# Side-chain substitutions in a nanobody designed against a protein adenylyltransferase

The target is a protein adenylyltransferase from Methanomicrobiales, possibly a single domain of it.

Target sequence: MTESQSIKEDVLAKLKVHLPELRERFGIETIGIFGSVSRGEDRPESDVDVLYTFRPGESTLANLVSLGAYLEELFGRKVDLIAERSLSPYIRSEVIAEVVMI

Starting nanobody sequence: QVKLEESGGGLVQAGGSLRLSCAASGSTSGIYNMGWFRQAPGKEREFVADIILMRGRTYYADSVKGRFTIYRDNYKNTVYLQMNSLKPEDTAVYYCNAWDLVTDEHYWGQGTQVTVSS

Here is the predicted structure of the unmutated complex.
């Protein structure tokens, strides 16, 4: 019962459907999920942890804020946006080990 | 374009505490995250802790989890590293680091020495 309550597959399906708009409107190069949702261990109050990169020239605070708002509306959950380039090599390897990229 | 100034290092006995500070000045509006690295003599610089400024999400190296806490002061572009239960193995020069999301530039402080004696 509790495993069937995870939003993992819903989030992944929504990301796949919306990927063209994410690329076009927000300048996304890559996007994926990690953390509890990617592991299917999320609770109803869990944020969706999103790992992303922007295309060159698209890395702006305006794009970041707009992307966050868009994804929160899309998932009906708080979204924690993490820029891949912000991660130290140690943390990056841990995140990459569990990330599900679209 | 961004200057990072660390402070708060010093000598402390094992089991003690210190708080490091890193103040960012200059063109700081694009800074996405700030964090701490450390380097002991003869060893490679290693990650300690990081905070993403917008939402306050933190990351820690396994060796410091539960003992160190990174946090920020939103008004002063300053991050802190509270270091508790210090061990001789924590002895190192601690460096502040920041990454500017807009320019894709990394900034480093000059470092502050932390020495933990038994």
């Amino acid at each position: 019962m509790t495993e069937s309550q995870s939003i993992k597959e819903d989030v992944l399906a929504k990301l796949k459907v919306h990927l063209p708009e994410l690329r076009e409107r927000f300048g996304i190069e890559t996007i994926g999920i990690f953390g509890s949702v990617s592991r299917g261990e999320d609770r109803p109050e869990s944020d969706v942890d999103v790992l992303y990169t922007f295309r060159p020239g698209e890395s702006t605070l305006a794009n970041l804020v707009s992307l966050g708002a868009y994804l929160e509306e899309l998932f009906g959950r708080k979204v924690d946006l993490i820029a891949e380039r912000s991660l130290s090599p140690y943390i990056r390897s841990e995140v990459i080990a569990e990330v599900v990229m679209i | 374009q961004v200057k990072l100034e660390e402070s708060g290092g010093g000598l402390v006995q094992a089991g003690g505490s210190l708080r490091l500070s890193c103040a960012a000045s200059g063109s700081t509006s694009g800074i996405y995250n700030m964090g701490w690295f450390r380097q002991a003599p003869g060893k490679e610089r290693e990650f300690v802790a990081d905070i993403i400024l917008m939402r306050g999400r933190t990351y820690y190296a396994d060796s410091v989890k539960g003992r160190f806490t990174i946090y920020r002061d939103n008004y002063k572009n300053t991050v802190y590293l509270q270091m508790n239960s210090l061990k001789p193995e924590d002895t190192a020069v601690y460096y502040c680091n920041a990454w500017d999301l807009v320019t894709d530039e990394h900034y480093w402080g000059q470092g502050t020495q932390v020495t933990v004696s038994s």

All structures and changes in binding described here are computed, and none has been measured.

## The hydrophobic center and its margins

The first design carries I52L in the nanobody's CDR2 (numbering is sequential along each chain). In its parent, the starting sequence, I52 rests against I82 on a target strand. Predicted binding is much weaker, and the variant has no reliable pose. Leucine keeps the size and hydrophobicity of isoleucine but moves the branch point, so shape probably matters here. The parent is retained.

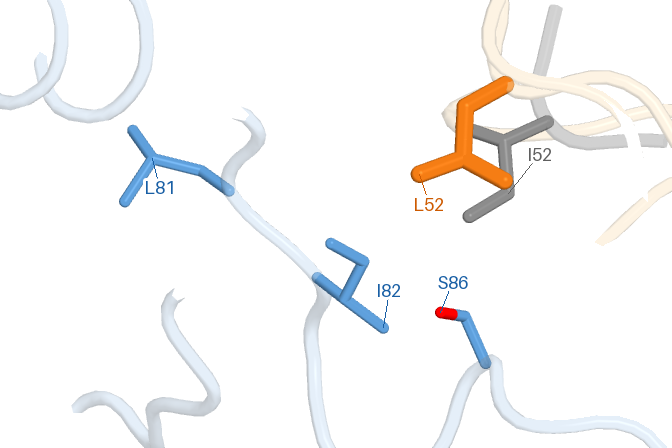
I52L near target L81, I82 and S86, with the old side chain in gray, the new one in orange and target residues in blue. Only one of the repeated predictions is pictured each time, with dashes for its possible hydrogen bonds; the description keeps to bonds found in a majority of the models.

The next design combines R57V in CDR2 with L101N in CDR3. R57 forms salt bridges with target D49 and D80 and lies against F34, D80 and I82, while L101 touches target S59 and T60 and hydrogen-bonds to S59 through its backbone. The calculation strongly disfavors the pair and cannot place the nanobody with confidence. Valine cannot form salt bridges and asparagine offers less nonpolar surface than leucine, so either could be responsible. Neither is kept.

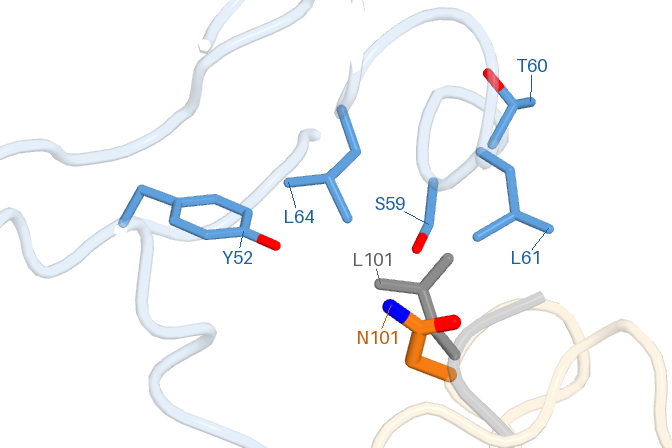
L101N, laid onto the parent's pose, near target Y52, S59, T60, L61 and L64.

In CDR1, Y32F removes the hydroxyl from a tyrosine that contacts target L64, A83 and S86 and hydrogen-bonds to the backbone of L81 and A83. Predicted binding is essentially unchanged. F32 loses those bonds but keeps the packing and adds target I82, while binder L101 loses contact with target T60. The hydroxyl appears dispensable, but the parent stands.

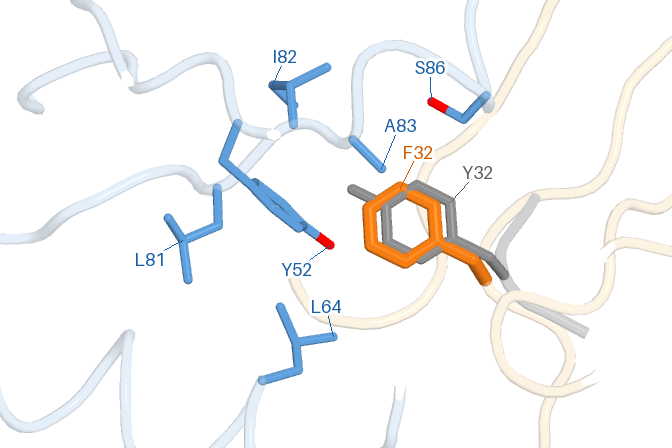
Y32F among target Y52, L64, L81, I82, A83 and S86.

Y59R replaces a CDR2 tyrosine that lies on target L87 and I91. This design is heavily disfavored by the calculation, and no dependable complex emerges. A flexible, charged side chain is probably a poor cover for two aliphatic residues, and the tyrosine stays.

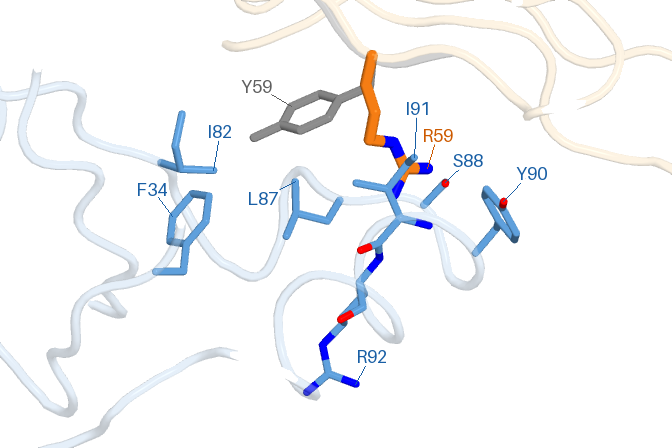
Y59R, laid onto the parent's pose, near target F34, I82, L87, S88, Y90 and I91.

I52Y puts a larger, aromatic residue in place of the isoleucine that touches target I82. Predicted binding is stronger, and this design becomes the parent. The tyrosine keeps the I82 contact, reaches target S86 and hydrogen-bonds to both its side chain and its backbone. A ring with a polar tip plausibly suits this spot, where a hydrophobic residue adjoins a serine. Elsewhere, binder Y32 gains a hydrogen bond to the target's own Y52, and binder R55 gains packing against target V79. Binder N33, Y59 and L101 lose their packing against target S86, L87 and T60, respectively.

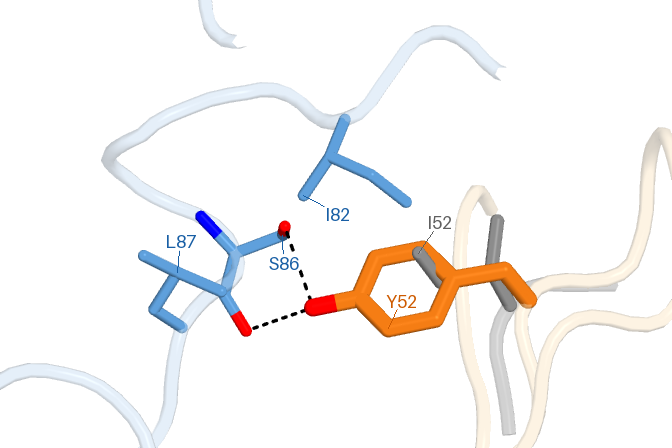
I52Y beside target I82, S86 and L87.

## The target helix at R85 and S86

D104I alters the CDR3 aspartate that forms a salt bridge with target R85. The result is much weaker predicted binding, with no trustworthy pose. Isoleucine leaves the arginine without its countercharge, which is the likely cost, and D104 is retained.

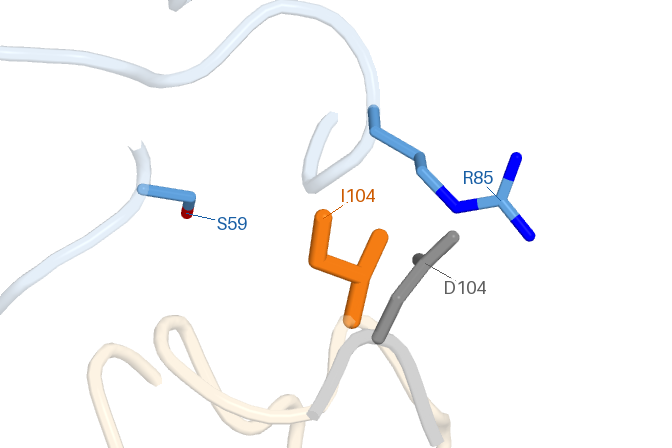
D104I near target S59 and R85.

The CDR2 residue D50 only grazes target S86, and the next design exchanges it for tyrosine, D50Y. The calculation disfavors this by a wide margin and yields no credible arrangement of the chains. So slight a contact does not explain the loss, although a bulky ring might crowd the interface or disturb neighboring nanobody residues. The parent is unchanged.

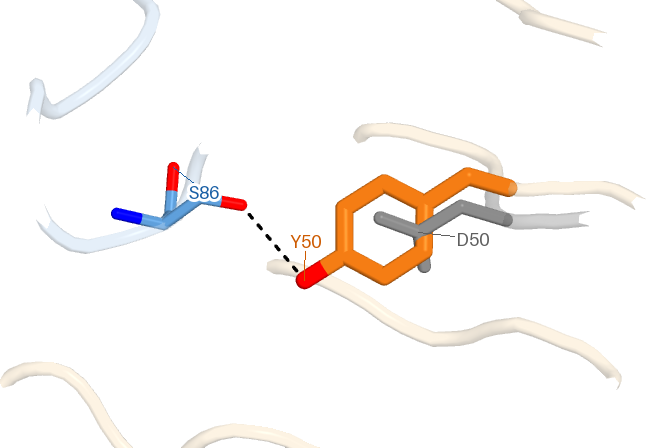
D50Y beside target S86.

Y52R replaces the newly introduced binder tyrosine, which contacts target I82 and S86 and hydrogen-bonds to the latter. Predicted binding falls sharply, and the pose becomes uncertain. Arginine can also donate hydrogen bonds, but it brings a charge next to a hydrophobic residue and lacks the rigid ring. Together with the leucine result, this suggests that the site demands a particular shape as well as nonpolar surface. Tyrosine is carried forward.

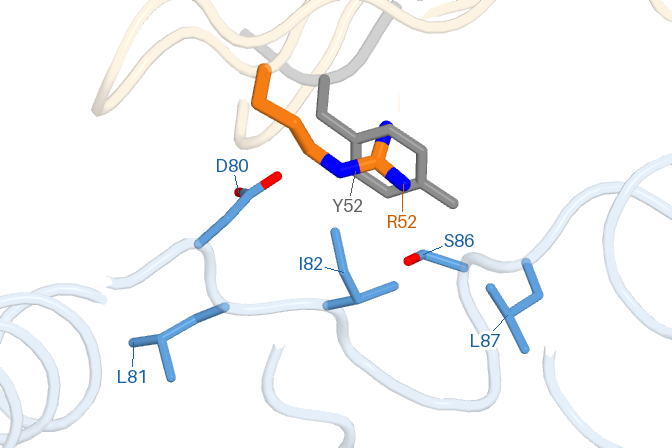
Y52R near target D80, L81, I82, S86 and L87.

## The patch around target L64

L101V shortens a CDR3 leucine that, in this parent, touches target L64 and makes a backbone hydrogen bond to target S59. The design is strongly disfavored by the calculation, which finds no convincing pose. Valine is still hydrophobic, but it has less reach, and its branch next to the main chain may alter the loop that presents the hydrogen bond. Leucine remains.

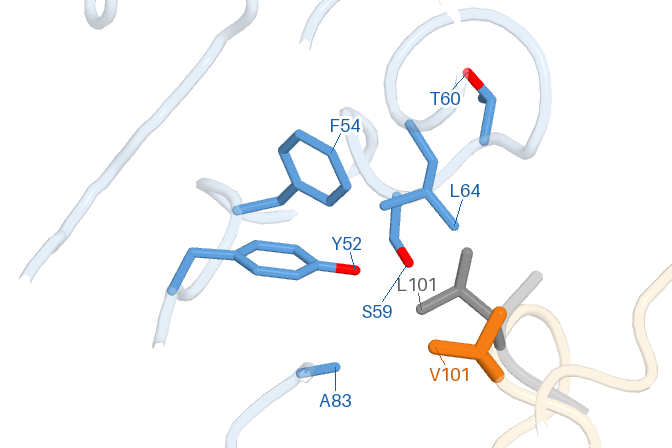
L101V near target Y52, F54, S59, T60, L64 and A83.

Y32V removes the ring from CDR1 position 32. The tyrosine here contacts target L64, I82, A83 and S86, and hydrogen-bonds to target Y52 and the backbone of L81 and A83. Predicted binding stays about level. V32 merely brushes target L64, and binder N33 loses its hydrogen bond to the backbone of target S86. Binder R55 gives up packing against target V79 but gains a salt bridge with D80. That bridge may offer some compensation, though the contacts do not readily explain why so much can be lost at no evident cost. The substitution is not adopted.

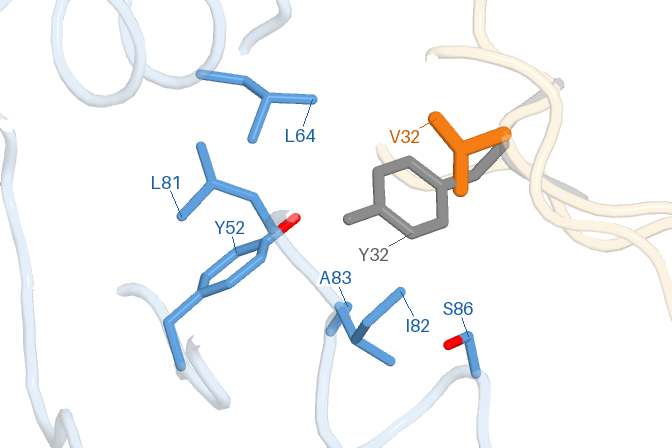
Y32V among target Y52, L64, L81, I82, A83 and S86.

Y32F is now made in the parent carrying I52Y, replacing the same tyrosine with its four packing partners and its hydrogen bonds. Predicted binding is much stronger, and the design becomes the new parent. F32 retains the packing against target L64, I82, A83 and S86 without any of the hydrogen bonds, while binder R55 loses its salt bridge with target E72 and its contact with V79. These losses do not account for the gain. One possibility is that, with tyrosine at binder position 52, a plain ring settles into the patch more easily than one whose hydroxyl must be accommodated. Since Y32F is neutral in the starting sequence, its benefit appears to depend on I52Y.

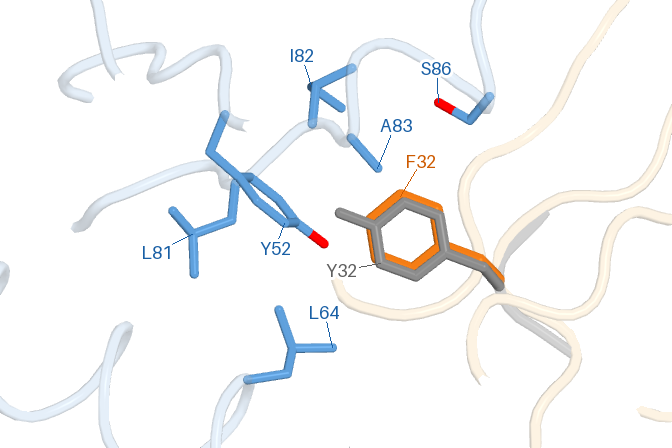
Y32F in the I52Y background, among target Y52, L64, L81, I82, A83 and S86.

L101T introduces a small polar residue where leucine still touches target L64 and bonds through its backbone to target S59. The calculation strongly disfavors the change and does not settle on a reliable complex. Threonine shares valine's short, β-branched shape, so lost reach or an altered loop could explain both results. The parent is kept.

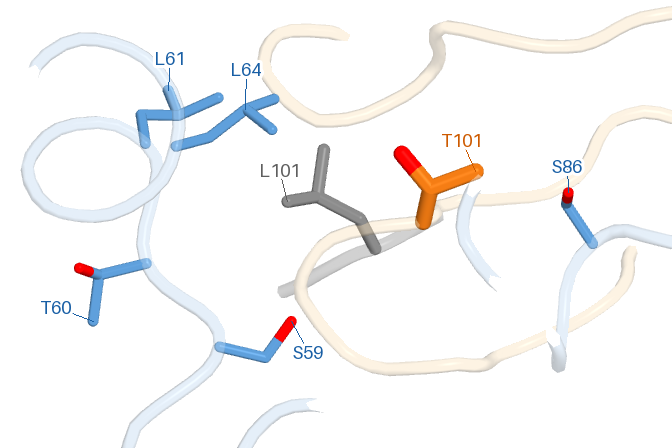
L101T, laid onto the parent's pose, near target S59, T60, L61, L64 and S86.

## The charged contacts

R57K and Y59R are made together in CDR2. R57 contacts target F34 and I82 and forms salt bridges with D49 and D80, and Y59 rests on target I91. Predicted binding is far weaker, with no well-defined pose. Lysine preserves the charge but may not span two carboxylates as arginine does. However, Y59R alone is strongly disfavored in the starting sequence and could explain the whole loss, so the effect of lysine remains unknown. Both substitutions are discarded.

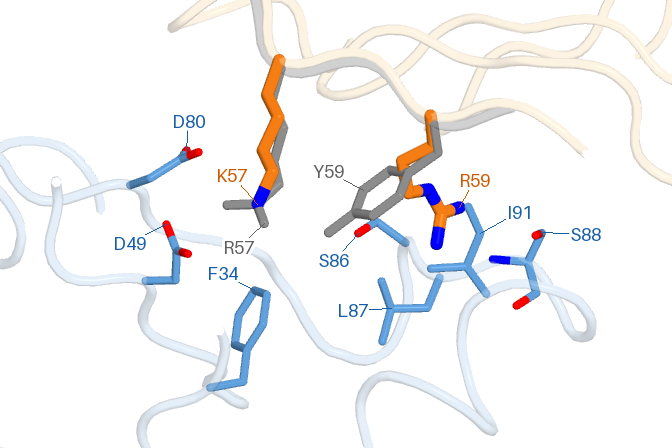
R57K and Y59R, laid onto the parent's pose, near target F34, D49, D80, L87 and I91.

Another paired design joins R55Q in CDR2 with D104Y in CDR3. R55 forms a salt bridge with target D47 and lies against D80 and the like-charged K78, while D104 pairs with target R85. The combination is heavily disfavored by the calculation, and its placement is unreliable. Two salt bridges are removed at once, which probably outweighs any relief of repulsion from target K78. The loss agrees with the D104I result but cannot be assigned to either position, and the parent stands.

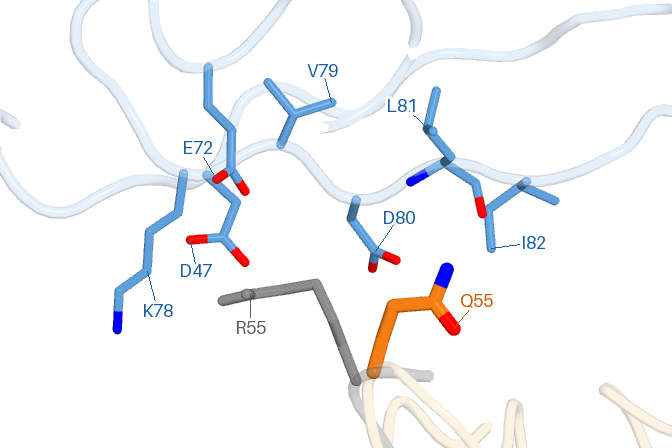
R55Q, laid onto the parent's pose, near target D47, E72, K78, V79 and D80.

## The rim at target S59 to L61

S29E and G30S change adjacent CDR1 residues. S29 makes only marginal contact with target L61, and G30 has no consistent partner. The calculation favors this design, which becomes the parent. E29 remains marginal, whereas S30 now sits against target L61. The added contact may help, as may a less flexible loop once glycine is replaced, but neither substitution is tested alone and the credit belongs to the pair.

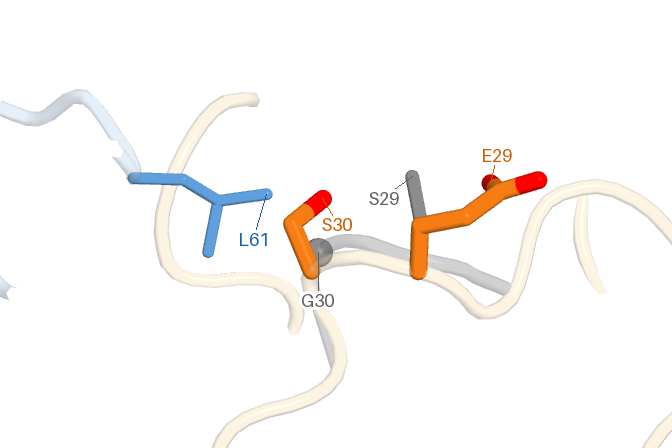
S29E and G30S beside target L61.

L101T is then made in this parent, where the leucine's only steady contact is its backbone hydrogen bond to target S59. Predicted binding is again much weaker, and no secure pose is found. Threonine could in principle make the same backbone bond, so the contacts do not explain the loss. Leucine may instead help to hold CDR3 in a suitable conformation, and it is retained.

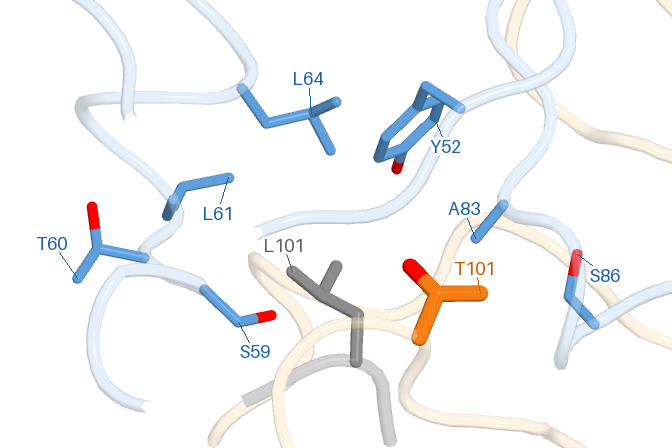
L101T in the background carrying S29E and G30S, near target Y52, S59, T60, L61 and L64.

## What the target asks of a binder

The best design carries S29E, G30S, Y32F and I52Y. Its predicted binding is much stronger than that of the starting nanobody, although the modelled interface is only moderately confident.

Final nanobody sequence: QVKLEESGGGLVQAGGSLRLSCAASGSTESIFNMGWFRQAPGKEREFVADIYLMRGRTYYADSVKGRFTIYRDNYKNTVYLQMNSLKPEDTAVYYCNAWDLVTDEHYWGQGTQVTVSS

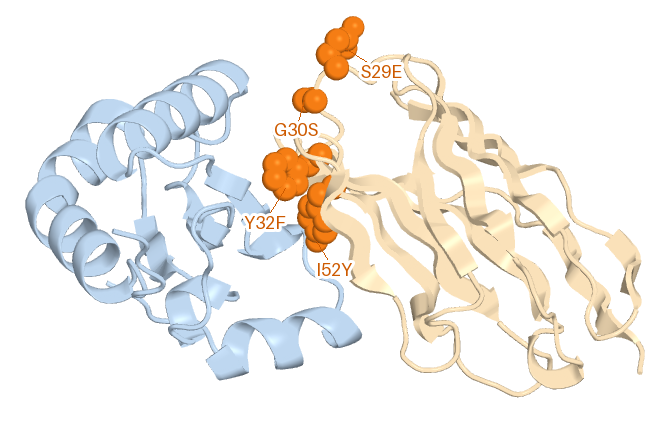
The whole final complex, with the target in pale blue, the binder in pale orange and the side chains that differ from the start as orange spheres.

The predictions favor aromatic residues over the surface formed by target L64, I82, A83 and S86. Binder position 52 does best with tyrosine, which covers target I82 and hydrogen-bonds to S86, and in its presence position 32 does best with phenylalanine. Tyrosine is also preferred to arginine at binder position 59, over target I91. Binder N33, F47, M54, D62 and W99 complete the modelled interface, but they are never varied, so their preferences are unknown.

Around this center, the predictions favor complementary charges. Aspartate at binder position 104 pairs with target R85, while binder R55 and R57 meet target D47, D49 and D80. The case for the two arginines is less direct, since each is changed only alongside another residue. At the rim, the calculation favors leucine at binder position 101 and the combination of E29 and S30 near target L61.

The binder substitutions to avoid, according to the predictions, are leucine or arginine at 52, arginine at 59, tyrosine at 50, short β-branched residues at 101 and loss of the acid at 104. Chemical similarity is a poor guide on this surface, since both I52L and L101V bring large predicted losses.